# Side-chain swaps in a minibinder against a DUF2922 protein

The target was a DUF2922 domain-containing protein from Aerococcaceae.

Target sequence: MQETLNLELLFKTEEGKTKKVTIKEPKEDVSSEVAQAALAAIVGADIFFNEDGLDPYAQATGARYVRRAVQDIYQVQA

Starting minibinder sequence: HLLSGYPPLPLTEYFRNGRPIKTIYLYERPDGGYVMEVEFPNAEPLRIYFSPDDVKDIKVRRDAHRVRFLQ

Computed backbone of the complex, before any changes:
């Protein structure tokens, strides 16, 4: 079985669309406090803008671990 | 290496009551992504990694050094 773990930081853009920052191979024990600090740092940095000059990280909406596991039921043998 | 022990100039410094409370640095990665490092006076720094896909349509105000005073 193959497993991958990602940490996703979730935002709402200034246009009201969703935006995601995906961290691969994250630390597995990130606390809610650390996650909130990361989100606040990105939102508060106020140094990012898109092609329309609007903030792509206007408001944080959450942080989550995403674990993906693949279990093959059948494989064609070469 | 962007992280070989030489932090860039800070992008944003935050002060409260004349004391620094956090400092934000941004490093460019060779693959086109970024690392944002947030330093605190009495805690381990926080590092946030942005992939090239996360930022392909995003620009950074690289020529602005900011100082913010919080109450």
């Amino acid at each position: 079985m193959q497993e991958t773990l990602n940490l996703e930081l979730l935002f709402k853009t200034e246009e009201g669309k969703t935006k995601k920052v995906t961290i691969k191979e994250p630390k597995e024990d990130v606390s809610s406090e650390v996650a909130q600090a990361a989100l606040a740092a990105i939102v508060g940095a106020d140094i990012f803008f898109n092609e329309d000059g609007l903030d792509p990280y206007a408001q944080a909406t959450g942080a989550r671990y995403v674990r993906r596991a693949v279990q093959d039921i059948y494989q064609v043998q070469a | 290496h962007l992280l070989s022990g030489y932090p860039p100039l800070p992008l944003t410094e935050y002060f409260r009551n004349g004391r620094p409370i956090k400092t934000i640095y941004l490093y460019e990665r060779p693959d086109g992504g970024y690392v944002m490092e947030v330093e605190f006076p009495n805690a381990e720094p926080l590092r946030i990694y942005f992939s090239p896909d996360d930022v392909k349509d995003i620009k950074v105000r690289r020529d602005a050094h900011r100082v913010r005073f919080l109450q």

All structures and binding effects described here were predicted by computation, and none was measured in an experiment.

## Step 1: I58L

With the loop swap I58L, the design was expected to be a stronger binder. Ile58 had rested against the target's Lys19, Phe48, Pro56 and Tyr57, and leucine kept these neighbours while also reaching Asn50. The binder's Tyr34 and Val55 now met target Phe48, while its Met36 left that ring for target Ala45. Moving the side chain's branch away from the backbone may have improved the fit in this largely hydrophobic patch. The variant became the parent sequence, the basis for further swaps.

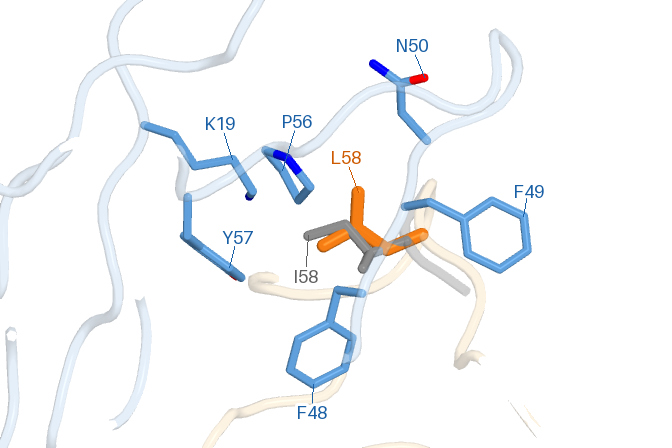
The I58L swap, with the old side chain in gray, the new one in orange, and target residues including Lys19, Phe48, Asn50 and Tyr57 in blue. These views use one predicted model apiece and draw its polar contacts as dashes; the description keeps to bonds found in a majority of the models.

## Step 2: R61N

R61N, in the same loop, was expected to make a weaker binder. Arg61 had formed a salt bridge with target Asp46 and a hydrogen bond to its backbone. Asparagine lost both, although it kept the backbone pairing with target Ile47 and the contact with Phe49. Arginine's reach and positive charge probably mattered here, and the parent sequence retained it.

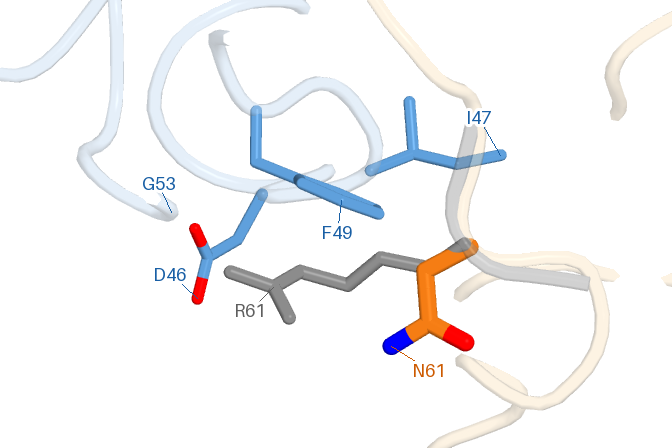
R61N beside target Asp46, Ile47 and Phe49.

## Step 3: F50V and R61N

Combining F50V with R61N gave what was expected to be a much weaker binder, with no reliable bound arrangement. In the parent sequence, Phe50 on strand 4 lay against the target's Val21, Ile42, Phe48 and Tyr57. The setback exceeded that of R61N alone, suggesting that valine was too small to fill this hydrophobic site. Neither swap was kept.

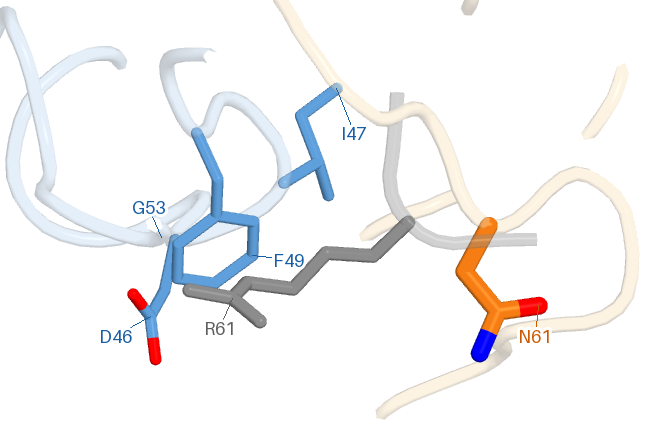
The R61N swap with target Asp46, Ile47, Phe49 and Gly53.

## Step 4: F50Y and D54K

The pair F50Y and D54K was expected to yield a far weaker binder and was discarded. The complex could not be modelled with confidence. Tyrosine may have brought a hydroxyl into hydrophobic surroundings, or lysine may have been repelled by target Lys19, beside the binder's loop. The two effects could not be separated.

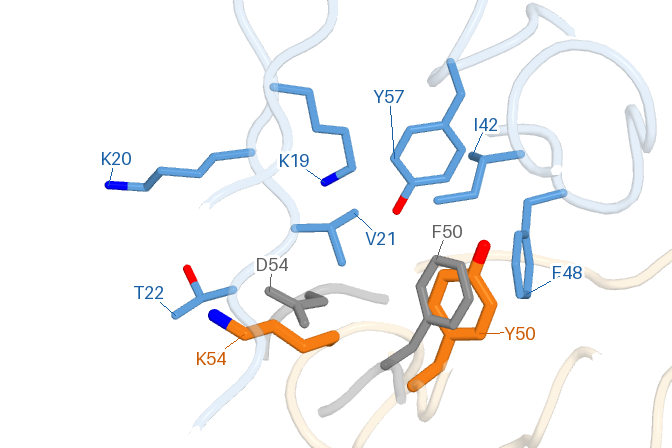
F50Y and D54K among target Lys19, Val21, Thr22, Ile42, Phe48 and Tyr57.

## Step 5: D54R

A much weaker binder was expected from D54R alone. Asp54 had hydrogen-bonded through its backbone to target Lys19, touched Val21 and bonded to the backbone of Thr22. Arginine still touched Val21 but bonded instead to the backbone of target Lys20, and the binder shifted, separating its Leu26 from target Phe48. A long, positive side chain apparently suited this lysine-bearing strand poorly, so Asp54 stayed.

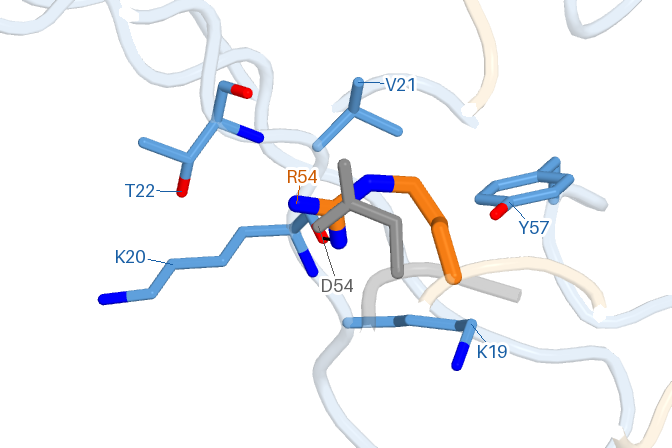
D54R alongside target Lys19, Lys20, Val21 and Thr22.

## Step 6: Y34H and L46M

The variant carrying Y34H and L46M was expected to be a far weaker binder and was dropped. On strand 3, Tyr34 had leaned on target Phe48, which histidine only grazed. On strand 4, methionine preserved leucine's contacts with Ala37 and Ala38 of the target helix. Binder Asp54 also lost its hold on target Val21 and Thr22. Poorer cover of Phe48 was a plausible cause, but neither swap was tested alone.

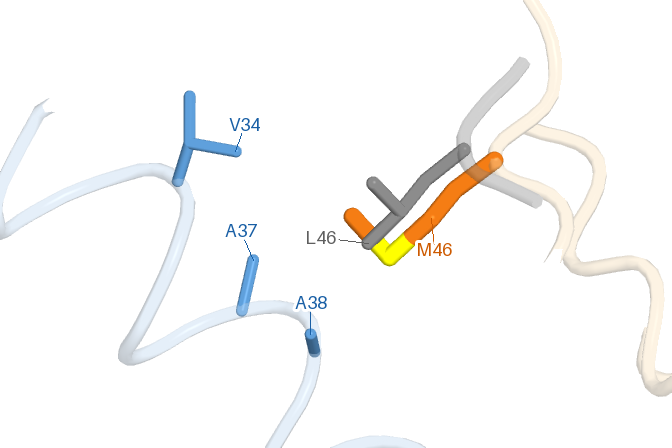
L46M facing target Val34, Ala37 and Ala38.

## Step 7: L58H and R61N

Together, L58H and R61N were expected to produce a much weaker binder. Histidine gained a hydrogen bond to target Tyr57 but gave up leucine's contacts with Lys19 and Asn50, while binder Asn61 again lacked the bonds to target Asp46. Since R61N alone had cost less, the polar ring was probably a poor substitute for leucine despite its new bond. The parent sequence stood.

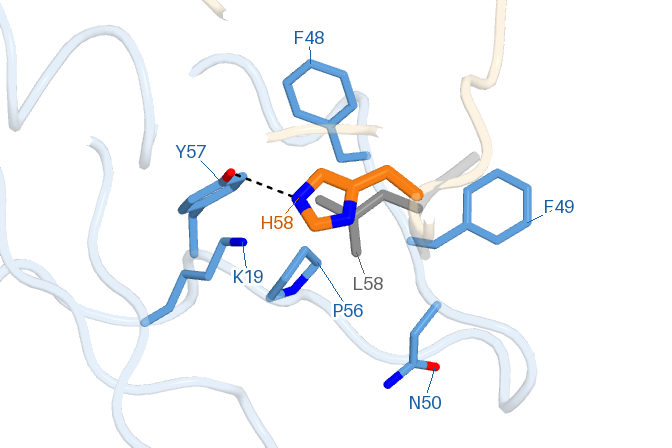
L58H with target Lys19, Phe48, Asn50, Pro56 and Tyr57.

## Step 8: L26W and D57L

Swapping in L26W and D57L left a design expected to be a far weaker binder, with no dependable position on the target. Leu26 on strand 2 had nestled against target Ile47 and Phe48, where tryptophan may have been too bulky. The binder's loop residue Asp57 had only brushed target Asn50 and Glu51, although its replacement could also have contributed. Both swaps were set aside.

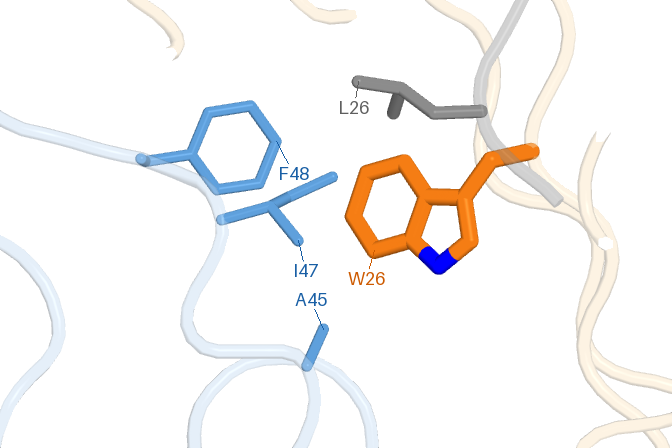
L26W near target Ala45, Ile47 and Phe48.

## Step 9: M36I

The single swap M36I, on strand 3, was expected to give a much weaker binder. Methionine had lain along Ala41, Ile42 and Ala45 of the target helix, whereas isoleucine lost the alanines and touched Ile42 and Ile47. Contacts made by the binder's Leu26 and Asp54 also suffered. A flexible, unbranched chain seemed to follow the helix surface better, and Met36 was retained.

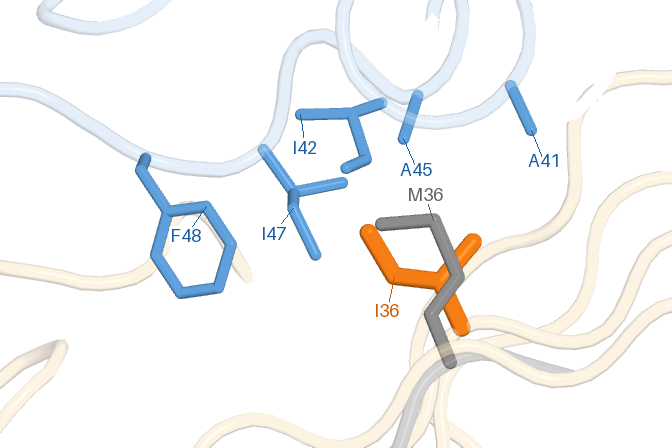
M36I beside target Ala41, Ile42, Ala45 and Ile47.

## Step 10: L26M

With L26M, a weaker binder was expected, so leucine stayed. Methionine met the same target residues, Ile47 and Phe48, and the local contacts therefore offered no explanation. Elsewhere, the binder's Tyr14 lost its hydrogen bond to target Gly44, and its Ile24 and Asp54 parted from target Ala45 and Val21, respectively. The swap may have subtly altered how the binder sat.

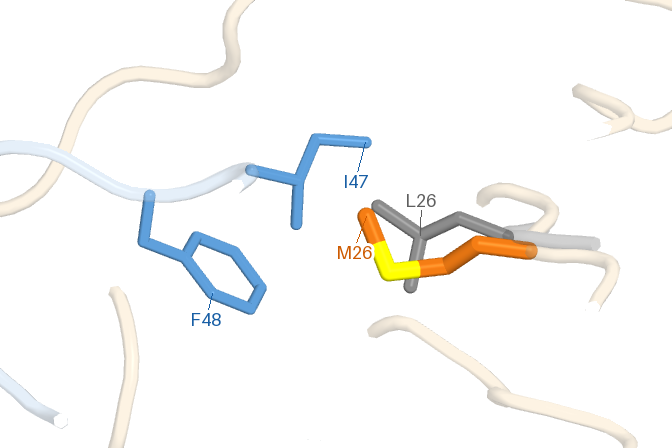
L26M next to target Ile47 and Phe48.

## Step 11: D54Y, L58H and R68Y

The combination of D54Y, L58H and R68Y was expected to be a far weaker binder and was rejected. No trustworthy complex emerged. Arg68 on strand 5 had only skimmed target Gly44, Ala45 and Asp46, whereas the binder's Asp54 and Leu58 had been closely engaged. Disruption of the loop was thus a reasonable, though unproven, explanation.

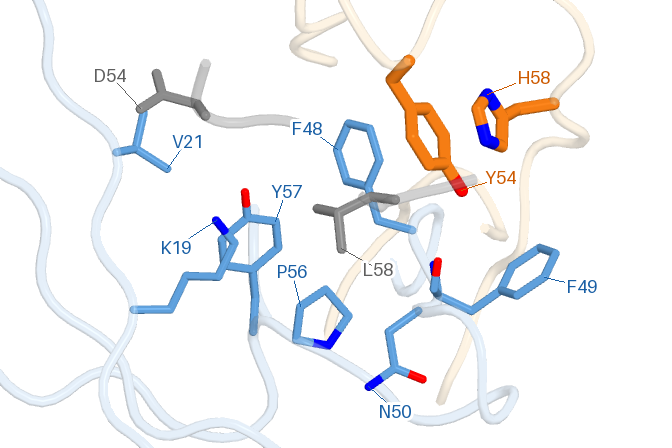
L58H and D54Y laid onto the parent's pose, near target Lys19, Val21, Phe48 and Tyr57.

## Step 12: T12V and Y49P

The pair T12V and Y49P was expected to yield a much stronger binder. On strand 1, Thr12 had scarcely reached target Ala45, while valine, similar in shape but without the hydroxyl, settled against it. On strand 4, Tyr49 had lain at the fringe of target Val21, Thr22 and Ile23, while proline made close contact with Ile23.

The binder's Arg66 also gained a salt bridge with target Asp46, and its Arg68 a hydrogen bond to the backbone of target Gly44. Compact nonpolar side chains may have let the surfaces fit more closely, although the credit could not be divided. Both swaps entered the parent sequence.

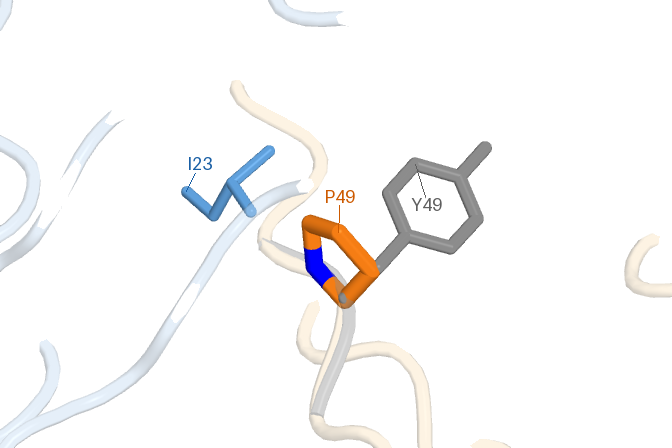
Y49P beside target Ile23.

## Step 13: L11Y, L46K and D54I

A far weaker binder was expected from L11Y, L46K and D54I, and its placement on the target was uncertain. The binder's Leu11 had touched target Ile47, and its Leu46 had covered target Ala37 and Ala38. Lysine may have put a charge against those nonpolar alanines, while isoleucine lacked aspartate's means of bonding to the backbone of target Thr22. Any of the swaps could have contributed, and none was kept.

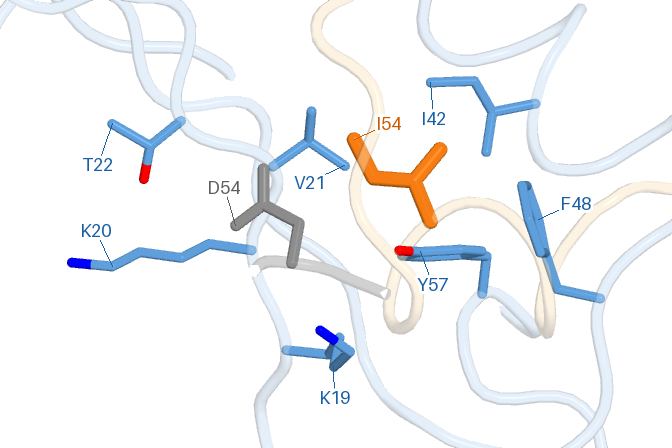
D54I laid onto the parent's pose, with target residues including Lys19, Val21 and Thr22.

## Step 14: D54N, V60Y and R61V

The loop swaps D54N, V60Y and R61V were expected to make a much weaker binder and were abandoned. With no credible bound structure, only the old contacts offered clues. Valine could not reproduce the salt bridge from binder Arg61 to target Asp46, and tyrosine may have crowded target Phe48, where binder Val60 had sat. The share due to the conservative D54N swap could not be judged from this variant.

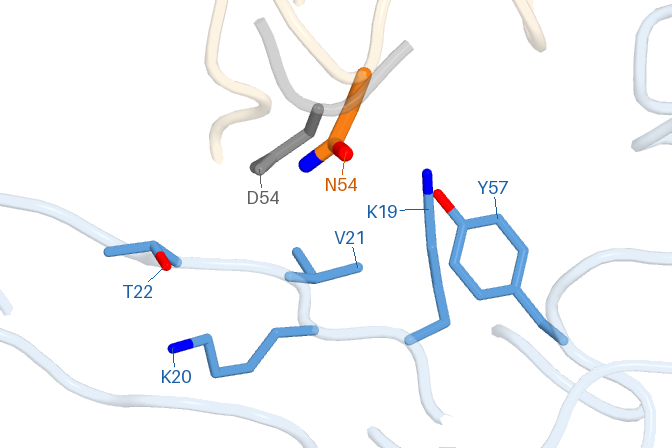
D54N near target Lys19, Val21, Thr22 and Tyr57.

## Step 15: I24Y, Y34L and R68V

Carrying I24Y, Y34L and R68V, the design was expected to be a far weaker binder. On strand 2, Tyr24 kept isoleucine's contact with target Ala41 but lost Ala45. The binder's Leu34 still met target Phe48, but its Val68 lost arginine's bond to target Gly44. New contacts, including a salt bridge from binder Glu44 to target Lys27, apparently failed to offset the losses along the helix. The parent sequence was unchanged.

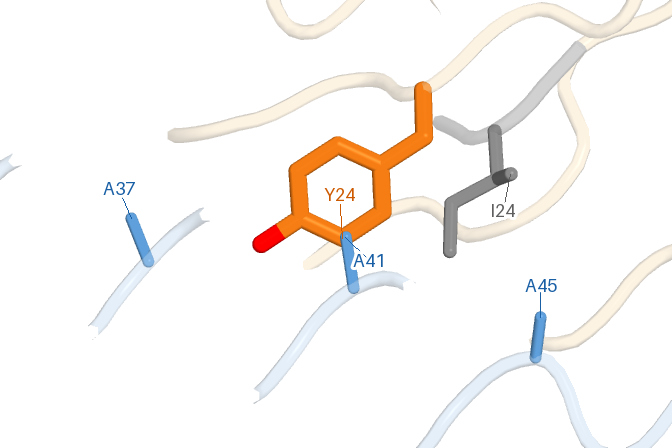
I24Y facing target Ala37, Ala41 and Ala45.

## Step 16: P10N, Y14F and I24V

P10N, Y14F and I24V together were expected to give a stronger binder. On strand 1, Asn10 reached target Ile47, whereas proline had made no lasting contact. Binder Phe14 traded tyrosine's hydrogen bond to target Gly44 for close contact with Gly44 and Ala45. The smaller Val24 kept target Ala45 but released Ala41. The small residues ending the target helix may have favored a nonpolar partner, though no swap was isolated. All three joined the parent sequence.

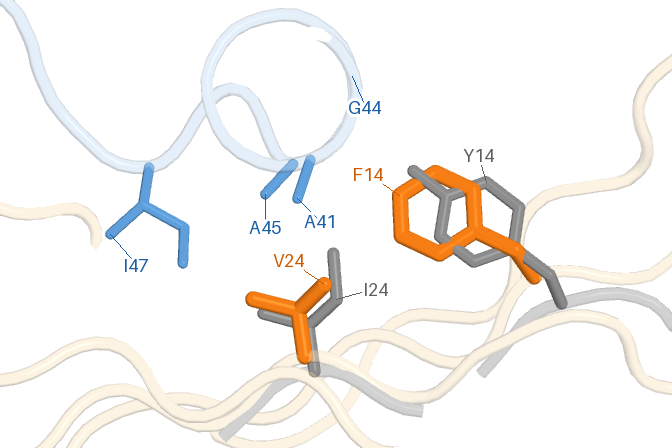
I24V and Y14F with target Ala41, Gly44, Ala45 and Ile47.

## Step 17: I48V and R66N

A weaker binder was expected when I48V was paired with R66N. Ile48 on strand 4 had pressed against target Ala38 and Ile42, which valine hardly reached. On strand 5, Asn66 lost arginine's hydrogen bonds to the backbone of target Ala45 and Asp46. Both replacements seemed too short for their sites, and neither was adopted.

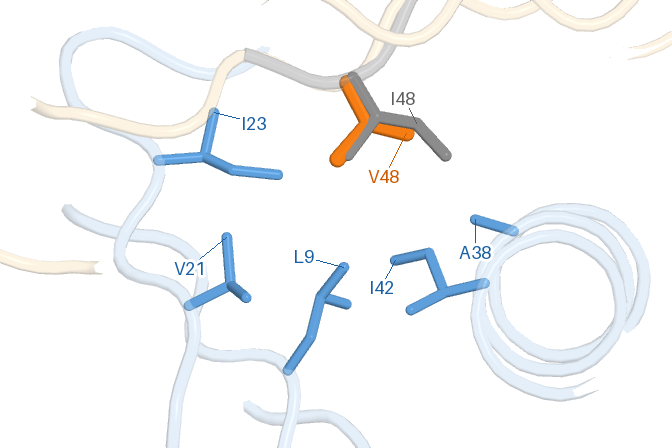
I48V among target Leu9, Val21, Ile23, Ala38 and Ile42.

## Step 18: N10V

After N10V, the design was expected to be an about equally strong binder. Valine touched target Ile47 as asparagine had, suggesting that this contact did not require a polar group. A new salt bridge from binder Arg68 to target Asp46 brought no evident net gain, and the parent sequence kept Asn10.

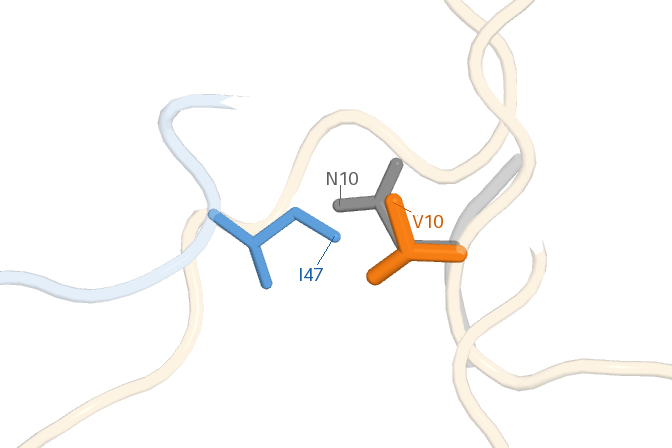
N10V next to target Ile47.

## Step 19: F40Y and D54N

The variant with F40Y and D54N was expected to be a comparable binder to the parent sequence. Either ring at loop position 40 only grazed target Ala37. Binder Asn54 preserved the hydrogen bonds to target Lys19 and Thr22 and added contact with Val21, suggesting that size and hydrogen bonding mattered more there than negative charge. Neither swap was carried forward.

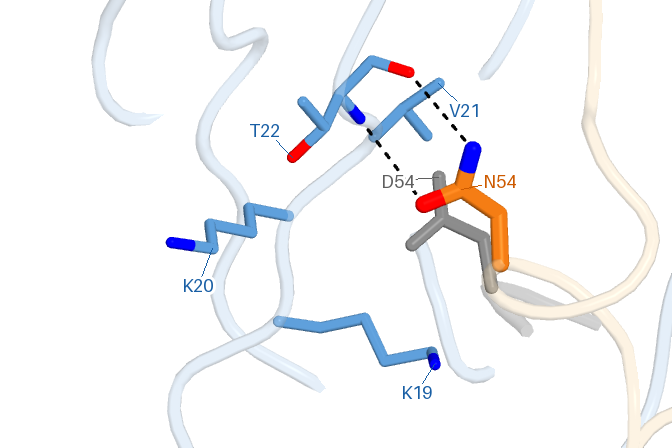
D54N alongside target Lys19, Lys20, Val21 and Thr22.

## The resulting design

The best design arose in step 16 and carried P10N, T12V, Y14F, I24V, Y49P and I58L. It was expected to be a much stronger binder than the starting design, and its interface was predicted with confidence.

Final sequence: HLLSGYPPLNLVEFFRNGRPIKTVYLYERPDGGYVMEVEFPNAEPLRIPFSPDDVKDLKVRRDAHRVRFLQ

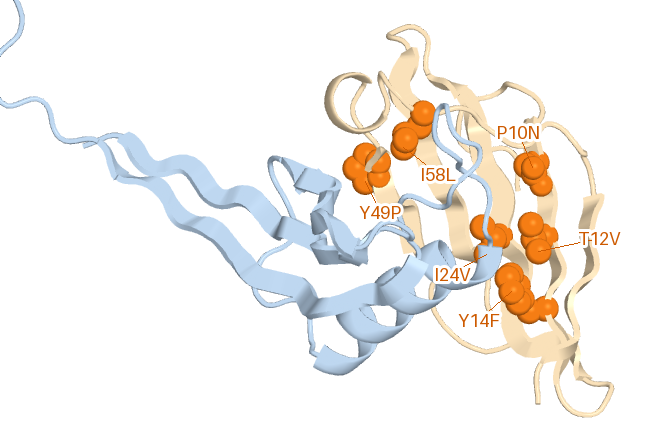
The whole final complex, with the target in pale blue, the binder in pale orange and the side chains that differ from the start as orange spheres.

## What this target wanted from a binder

The predictions favored a closely fitted hydrophobic face. The binder's Leu26, Tyr34, Phe50, Leu58 and Val60 gathered around target Phe48, while its Met36, Leu46 and Ile48 covered the target helix. Single swaps supported leucine at binder positions 26 and 58 and methionine at 36. Evidence from grouped swaps favored compact Val12, Val24 and Pro49 and a nonpolar ring at 14, while position 10 accepted asparagine or valine.

Around this face, the predictions favored polar side chains of suitable length: aspartate or asparagine at binder position 54 for the backbone of target Thr22, and arginine at 61 for target Asp46. The binder's backbone at 59 and 61 paired with target Phe49 and Ile47, and its arginines at 66 and 68 probably helped by reaching the backbone near the end of the target helix.

The clearest swaps to avoid were D54R and M36I, followed by R61N and L26M. Larger rings at binder positions 26 or 60, valine or tyrosine at 50, histidine at 34 or 58, and lysine at 46 also appeared in designs predicted to bind much more weakly, though always alongside other swaps.